# A minibinder against a Flavobacteriaceae transferase

A phenylalanine lay at the heart of the site on our target, a transferase from Flavobacteriaceae, with tyrosines, histidines and positively charged side chains spread around it. Facing it was a helical minibinder of 63 residues.

The target sequence: MNNSIISDKATIGKNVSIGHFCIIEDDVVIGDNTVLRNYVELRRGTVIGEHCYIDSRVSSSGNCQIGDHVIVRYDSIIARGVRIDDHAYICPKLMTNNLNTEKDSIGGAYIGKHAFIGTSCVLQHGISIGNHAVIGALSFVNKDVPTSEVWYGNPATFRKKKGN

The starting binder: QDFGDFSEEEMEEMFQDFAEDPELREFALSHFRETGMFSSFMGAENSNPEEEFLAAMDRFLNQ

The two are predicted to dock like this:
């Protein structure tokens, strides 16, 4: 039995799988072939693209965007205004910090295309993770991370250029 | 096992998750193929990084 609550004002694409005990609010958009596991809460205005995997207990605060082919592992929190670009891989337990003042030009973090975010990371509001960047596990990232760099630590610092 | 910039513990948790969730496994392996992440996990000089990744996963899961 699927005990999910799905707003009739959400737009759900073709071949979307939604697990048990999910909450999908108004104006949420979910693209084709995306999988939501169990206990996923997507608040108003969240947009998720095609072919994503949204693991159990992922929560969005609303008005945030996830692109195509993104994997968000379990227990991650996607704050208001966060943008995750195509092909990013988010390991479990990501926390995105948010200041509750969109009027102050403080936006959510940006996670670039093909970025890899390790387990139990915290991203400060307003930072950008560049395309192909790697953030190691248990990192607190409070500065922009350039394209294809490897950063980790608390606070995260540059470690090397990604080897490829 | 040497996974470059990634800790063995994180990789082993990933392997266990893939064993327990075949749908996640399919999404993740396809993602790694498209993004070139197998080389990141197994090393830039590895000529068959996807095969080496899968072999590492099999070795871990059959311990």
């Amino acid at each position: 039995m699927n005990n999910s609550i799905i707003s009739d004002k959400a737009t759900i694409g073709k071949n979307v799988s939604i697990g048990h005990f999910c909450i999908i609010e108004d104006d949420v958009v979910i693209g084709d072939n995306t999988v939501l596991r169990n206990y996923v809460e997507l608040r108003r205005g969240t947009v998720i693209g095609e072919h994503c995997y949204i693991d159990s207990r992922v929560s969005s605060s609303g008005n945030c965007q996830i692109g195509d082919h993104v994997i968000v592992r379990y227990d991650s929190i996607i704050a208001r205004g966060v943008r995750i670009d195509d092909h990013a891989y988010i390991c479990p337990k990501l926390m995105t910090n948010n200041l509750n003042t969109e009027k102050d030009s403080i936006g959510g973090a940006y996670i670039g295309k093909h970025a890899f975010i390790g387990t139990s990371c915290v991203l400060q509001h307003g930072i950008s993770i560049g395309n192909h960047a790697v953030i190691g596990a248990l990192s607190f990232v409070n500065k922009d991370v350039p394209t294809s760099e490897v950063w980790y630590g608390n606070p995260a610092t540059f470690r090397k250029k990604k080897g490829n | 096992q040497d996974f470059g910039d990634f800790s063995e513990e994180e990789m082993e948790e990933m392997f266990q998750d893939f064993a327990e969730d075949p749908e996640l496994r399919e999404f993740a392996l396809s993602h790694f193929r498209e993004t070139g992440m197998f080389s990141s996990f197994m090393g830039a000089e590895n000529s068959n990084p996807e095969e080496e990744f899968l072999a590492a996963m099999d070795r871990f899961l059959n311990q």

Every structure and outcome here came from computational prediction, so real binding could be quite different.

At the start, that phenylalanine, target F116, was covered by binder F6, M14, M37 and F41. The binder's second helix ran past target Y53, Y89 and H87, while its aspartates paired with target R37, R73 and K160. Each candidate was built on the best design so far, which we will call the template, and compared with it.

## 1. E26D

We began in the binder's second helix, where E26 had no lasting contact with the target. Shortening it to aspartate gave a candidate that ranked worse, and the template stayed.

The model could no longer place the binder with confidence. No lost contact accounted for this, though aspartate favors helices less than glutamate does and may have unsettled the fold.

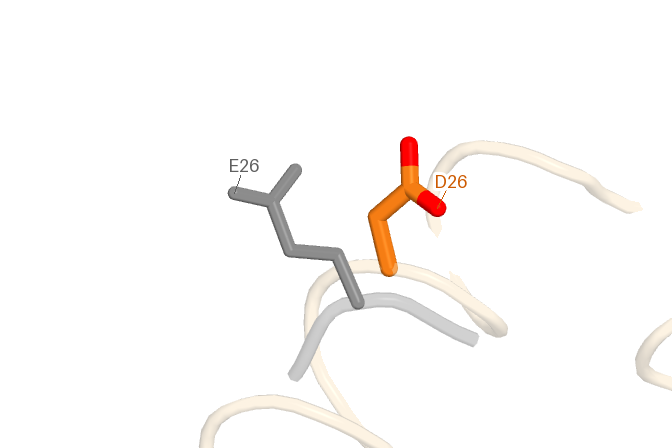
E26D, with no target residue near enough to draw; in the close-ups, old side chains are gray, new ones orange and target residues blue. These views use one predicted model apiece and draw its polar contacts as dashes; the text counts only contacts that most of the models share.

## 2. S39E

Binder S39, in the third helix, also made no regular contact with the target. With glutamate in its place, the candidate underperformed in silico and was dropped.

Its docking was uncertain, and the contacts offered no explanation. A position could evidently be sensitive without touching the target.

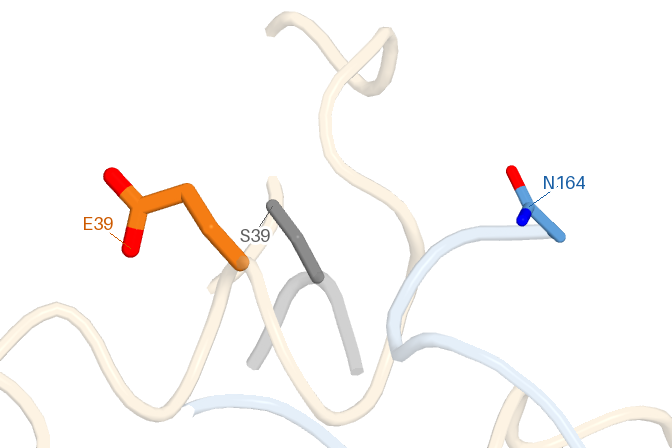
S39E, shown with target N164.

## 3. T35M

In the second helix, binder T35 rested against target H87 and H114. The substitution to methionine was predicted to be damaging, so we kept threonine.

No reliable complex emerged. A long, nonpolar side chain was plausibly a poor match for a spot beside histidines, which offer hydrogen-bonding partners at close range.

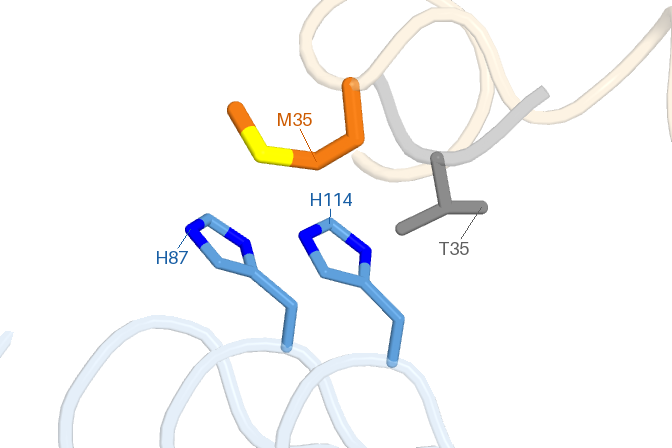
T35M beside target H87 and H114.

## 4. F6L, F32Y and F41M

This candidate replaced three binder phenylalanines. F6, in the opening loop, lay against target F116 and V134; F32, in the second helix, against Y89; and F41, in the third, against F116. The combination ranked worse and was set aside.

The binding mode became uncertain. Removing aromatic rings around target F116 may have thinned the hydrophobic cover, though the hydroxyl added at position 32 could also have been responsible.

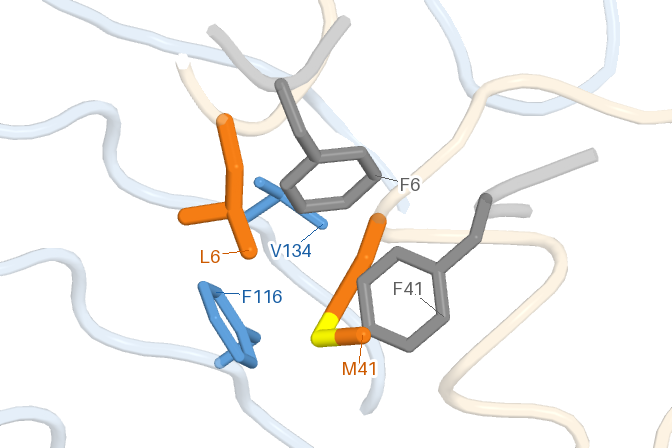
F6L and F41M, with target F116 and V134.

## 5. F27M, S40E and N46A

Binder F27, in the second helix, contacted target V35 and Y53. S40, in the third, only grazed target K162, and N46 sat in a loop with no persistent partner. Together, these substitutions outperformed the template by a wide margin in silico, and all three were carried forward.

M27 kept target Y53 and exchanged V35 for C52 and I71, perhaps because a flexible chain fitted where a rigid ring could not. E40 formed a salt bridge with target K160, leaned on K162 and hydrogen bonded to the backbone of G163. A46 stayed clear of the interface.

The neighbors adjusted too. Binder D5 gave up target V150 and its K160 salt bridge, instead packing against and hydrogen bonding to Y152. Binder D21 settled against Y53, and F6 lost V134. An acid among lysines made chemical sense, but no single substitution could be given the credit.

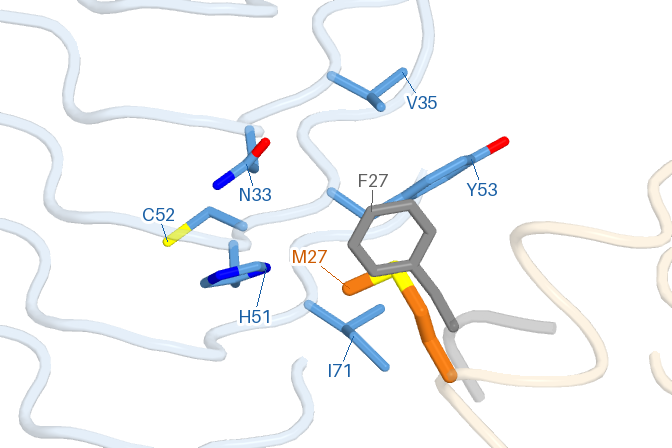
F27M among target V35, C52, Y53 and I71.

## 6. A28N, E34R and T35I

All three positions lay in the binder's second helix. A28 touched target Y89, E34 brushed H87 and H114, and T35 sat against H114 while its backbone hydrogen bonded to K162. The candidate ranked far worse, and we discarded it.

There was no dependable pose to inspect. Isoleucine removed a hydroxyl beside the histidines, arginine reversed a charge near a basic region, and asparagine added polarity against a ring. Any of these could have contributed.

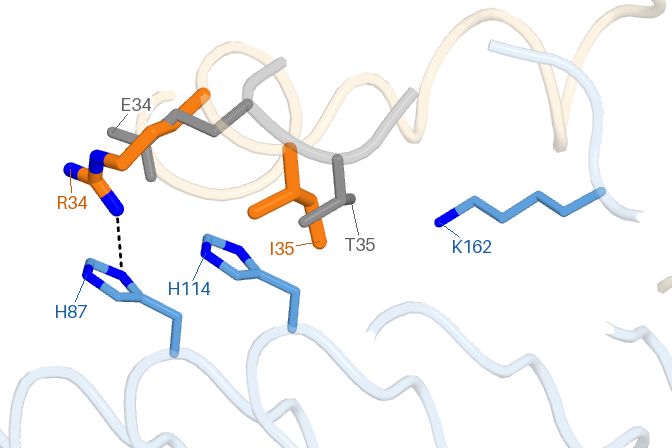
T35I and E34R near target H87, H114 and K162.

## 7. D17A, F32W and F41W

Binder D17, in the first helix, lay against target R73 and formed a salt bridge with it. F32 contacted target Y89 and F116, and F41 also met F116. This set was predicted to be severely damaging, leaving the template unchanged.

The model found no convincing arrangement. Alanine could not maintain the salt bridge, and the tryptophans may have been too bulky for the space around target F116.

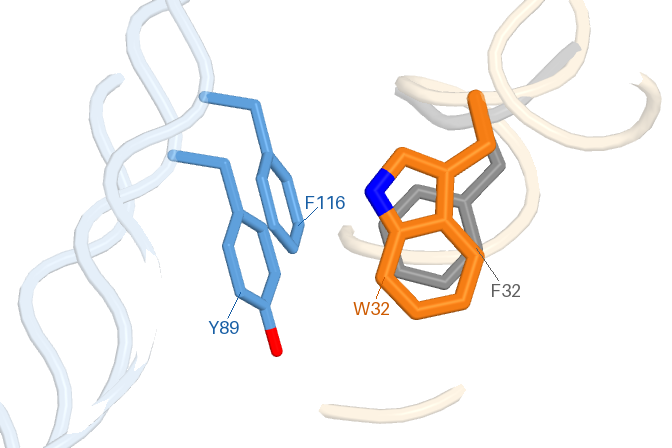
F32W with target Y89 and F116, the candidate laid onto the template's pose.

## 8. D17N, L24I and H31K

Here binder D17, the partner of target R73, changed along with two residues of the second helix. L24 nestled against target Y53 and R73. H31 hydrogen bonded to the backbone of target H87 and touched A88, Y89 and H114. The candidate underperformed badly in silico and went no further.

Its placement was unresolved. Neutralizing D17 removed a charge pair, isoleucine moved a branch closer to the helix backbone, and lysine brought a long, charged chain into a close-fitting spot. Their effects could not be separated.

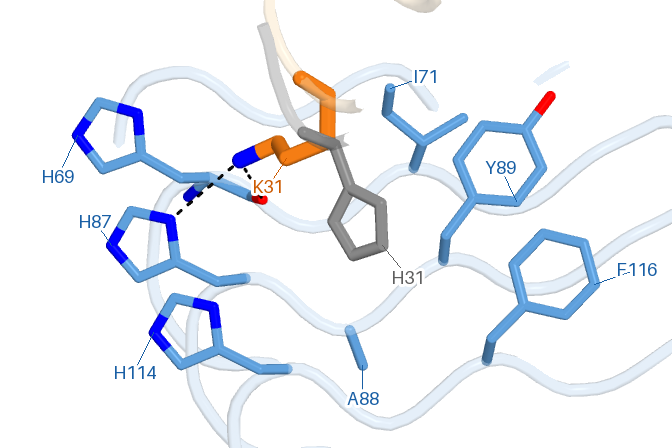
H31K among target H87, A88, Y89 and H114.

## 9. H31N

Now binder H31 changed alone, with its hydrogen bond to the backbone of target H87 and its contacts with A88, Y89 and H114 in play. Asparagine was predicted to be strongly advantageous, and this candidate became the template.

N31 preserved the hydrogen bond and the Y89 contact. It let go of target A88 and H114, and binder M27 lost I71. So the ranking rose while the contacts thinned. One reading was that a compact, neutral amide supplied the useful bond without the crowding of a ring.

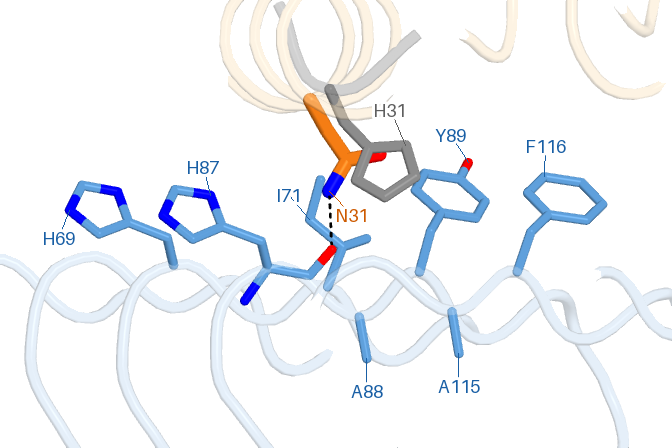
H31N with target I71, H87, A88 and Y89.

## 10. T35N

One helical turn along, binder T35 still lay against target H114, with its backbone bonded to K162. Asparagine was predicted to be tolerated, ranking about level with the template, so threonine remained.

N35 kept both interactions and added hydrogen bonds to target H114 and the backbone of H87. Elsewhere, binder D17 stopped packing against R73. The extra bonds brought no net gain, possibly because they only repaid the cost of taking the amide out of water.

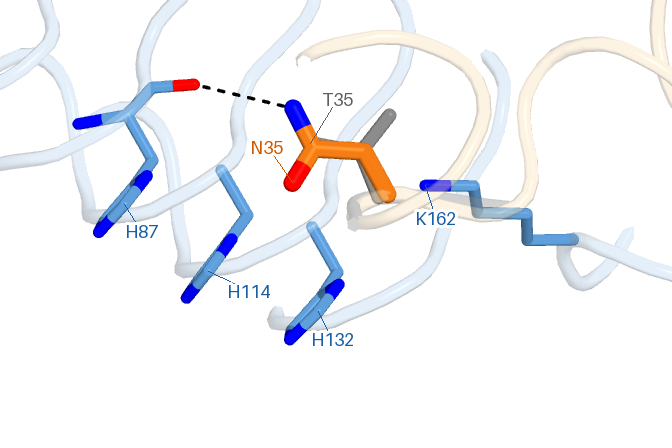
T35N with target H87, H114, H132 and K162.

## 11. A28K, N31E and M37K

Binder A28 lightly touched target I71 and Y89, and N31 held the H87 backbone and contacted Y89. In the third helix, M37 covered target F116 and V134. With all three charged, the candidate ranked far worse and was not kept.

No trustworthy pose remained. Burying charges against nonpolar surfaces was a likely cost. Glutamate's carboxylate also could not donate a hydrogen bond as asparagine's amide could.

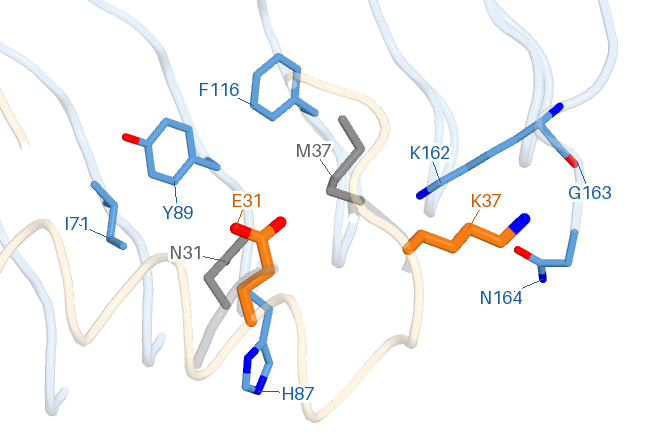
N31E and M37K near target H87, Y89 and F116, the candidate laid onto the template's pose.

## 12. D17E, L24M and E40S

Binder D17 paired with target R73, and L24 sat against Y53 and R73. E40 engaged target K160, K162 and the backbone of G163. In silico, this combination fell far short of the template, which we retained.

The model was unsure where the binder belonged. Returning to serine removed the charge facing K160, while the other substitutions, conservative as they looked, altered reach and shape around R73. Either region could have been the problem.

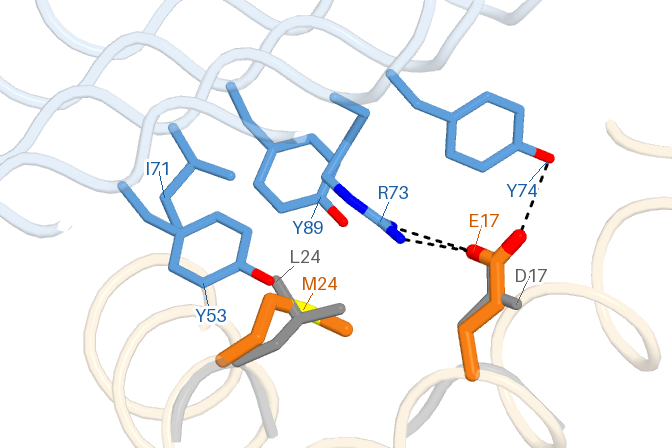
L24M and D17E around target Y53, R73 and Y74.

## 13. D5E, A28K and F41N

In the opening loop, binder D5 packed against and hydrogen bonded to target Y152, and was again paired with K160. A28 skimmed target I71 and Y89, and F41 lay on F116. The prediction was of heavy damage, and none of the substitutions was adopted.

The complex was poorly defined. Asparagine stripped a nonpolar partner from target F116, which may have mattered. A28K had also appeared in candidate 11, making it another suspect, though it was never tested alone.

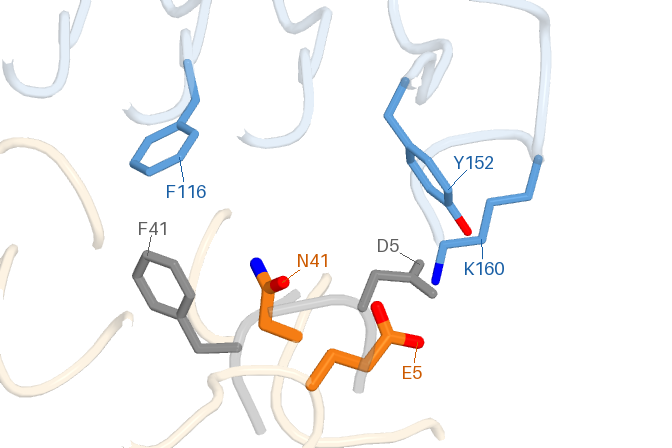
D5E and F41N with target F116, Y152 and K160, the candidate laid onto the template's pose.

## 14. D21E

Binder D21, in the loop between the first two helices, formed a salt bridge with target R37 and both hydrogen bonded to and rested on Y53. Lengthening it to glutamate ranked worse, so aspartate stayed.

E21 kept the salt bridge but lost both interactions with Y53. Since the charge was unchanged, this pointed to geometry: the shorter acid apparently had the reach to serve both partners at once.

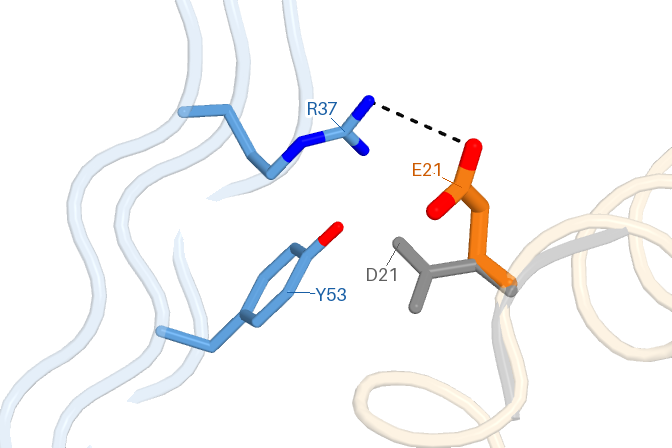
D21E with target R37 and Y53.

## 15. E34I

Binder E34 made only glancing contact with target H87 and H114. Isoleucine there underperformed sharply in silico and was rejected.

I34 touched the same histidines just as lightly, and binder D17 lost its packing on R73. These small differences did not explain so large a drop. The glutamate may have favored the helix, or complemented the nearby positive charge from a distance.

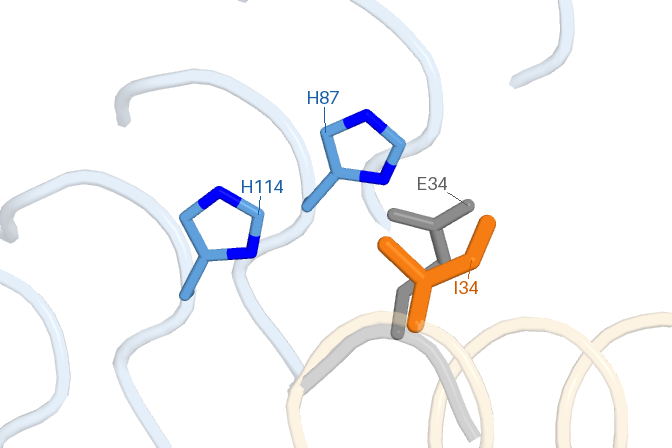
E34I beside target H87 and H114.

## 16. F18Y, L24E and E34D

Binder F18, in the first helix, just reached target Y89. L24 contacted target Y53 and R73, and E34 skirted H87 and H114. This candidate ranked far below the template, which carried on unchanged.

The model gave no assured docking. Despite the nearby arginine, glutamate may have been a poor replacement for leucine's nonpolar contact with Y53. The added hydroxyl at 18 and the shorter acid at 34 could also have played a part.

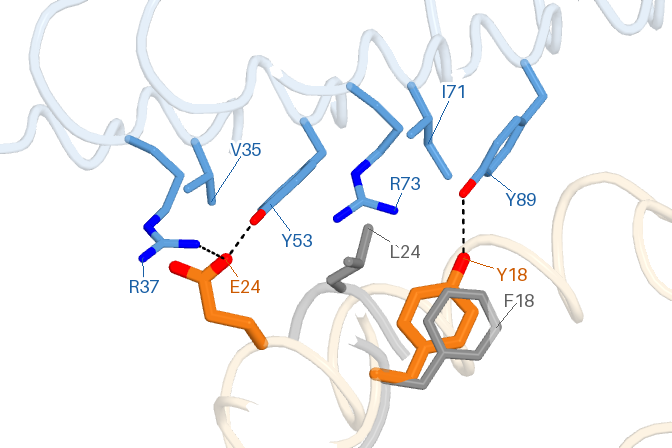
L24E and F18Y near target Y53, R73 and Y89.

## 17. T35S

We returned to binder T35, resting on target H114 with its backbone hydrogen bonded to K162. Serine outperformed the template in silico and was adopted.

S35 kept those interactions and added a hydrogen bond to H114. Losing threonine's methyl group may have freed the hydroxyl to aim at the histidine. Asparagine had made that bond too without a gain, so small size probably mattered along with polarity.

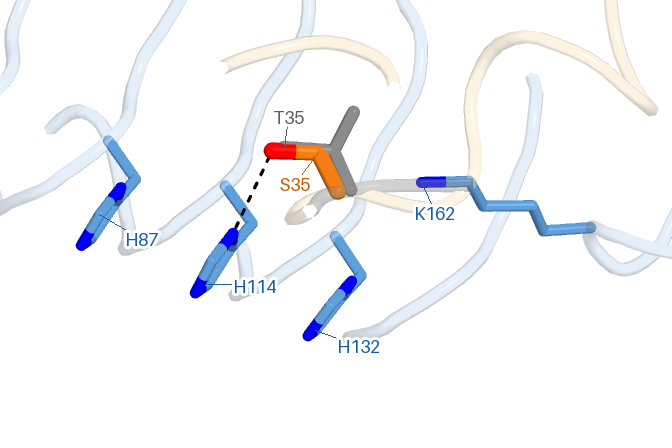
T35S with target H87, H114, H132 and K162.

## What the target wanted

Candidate 17 was the best design overall. It carried F27M, H31N, T35S, S40E and N46A, ranked far better than the starting binder, and had a confidently predicted interface.

The final binder: QDFGDFSEEEMEEMFQDFAEDPELREMALSNFRESGMFSEFMGAEASNPEEEFLAAMDRFLNQ

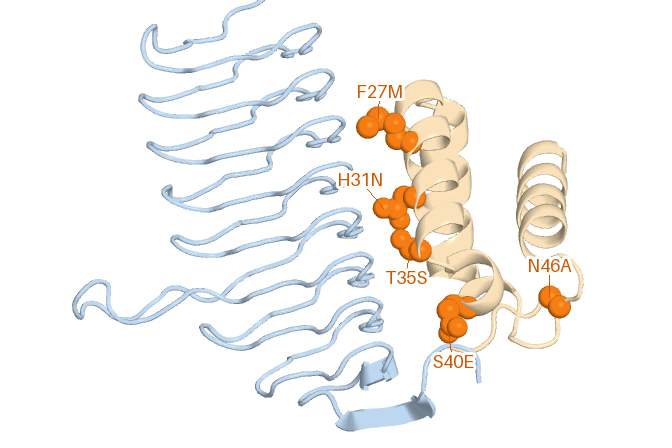
The final complex, with the target in pale blue, the binder in pale orange and the side chains that differed from the start as orange spheres.

The predictions favored a nonpolar center. Binder F6, F32, M37 and F41 surrounded target F116, with F32 also reaching Y89 and M37 reaching V134. Binder L24 and M27 covered target Y53. Candidates that disturbed the F116 cluster or L24 all ranked lower, although each carried several substitutions.

Beside the target's histidines, the predictions favored small, neutral, polar side chains: asparagine at binder position 31 for the H87 backbone, and serine at 35 for H114. Single substitutions supported both choices.

Around the edge, they favored well-placed acids. Binder D21 served target R37 and Y53, D17 paired with R73, and D5 met Y152 and K160. Binder E13 hydrogen bonded to target Y74, and E40 to the backbone of G163.

The predictions argued against a longer acid at binder position 21, a long nonpolar chain at 35, isoleucine at 34 and, less certainly, charges or larger rings in the nonpolar center. Even E26D and S39E, at positions with no steady target contact, carried a predicted cost.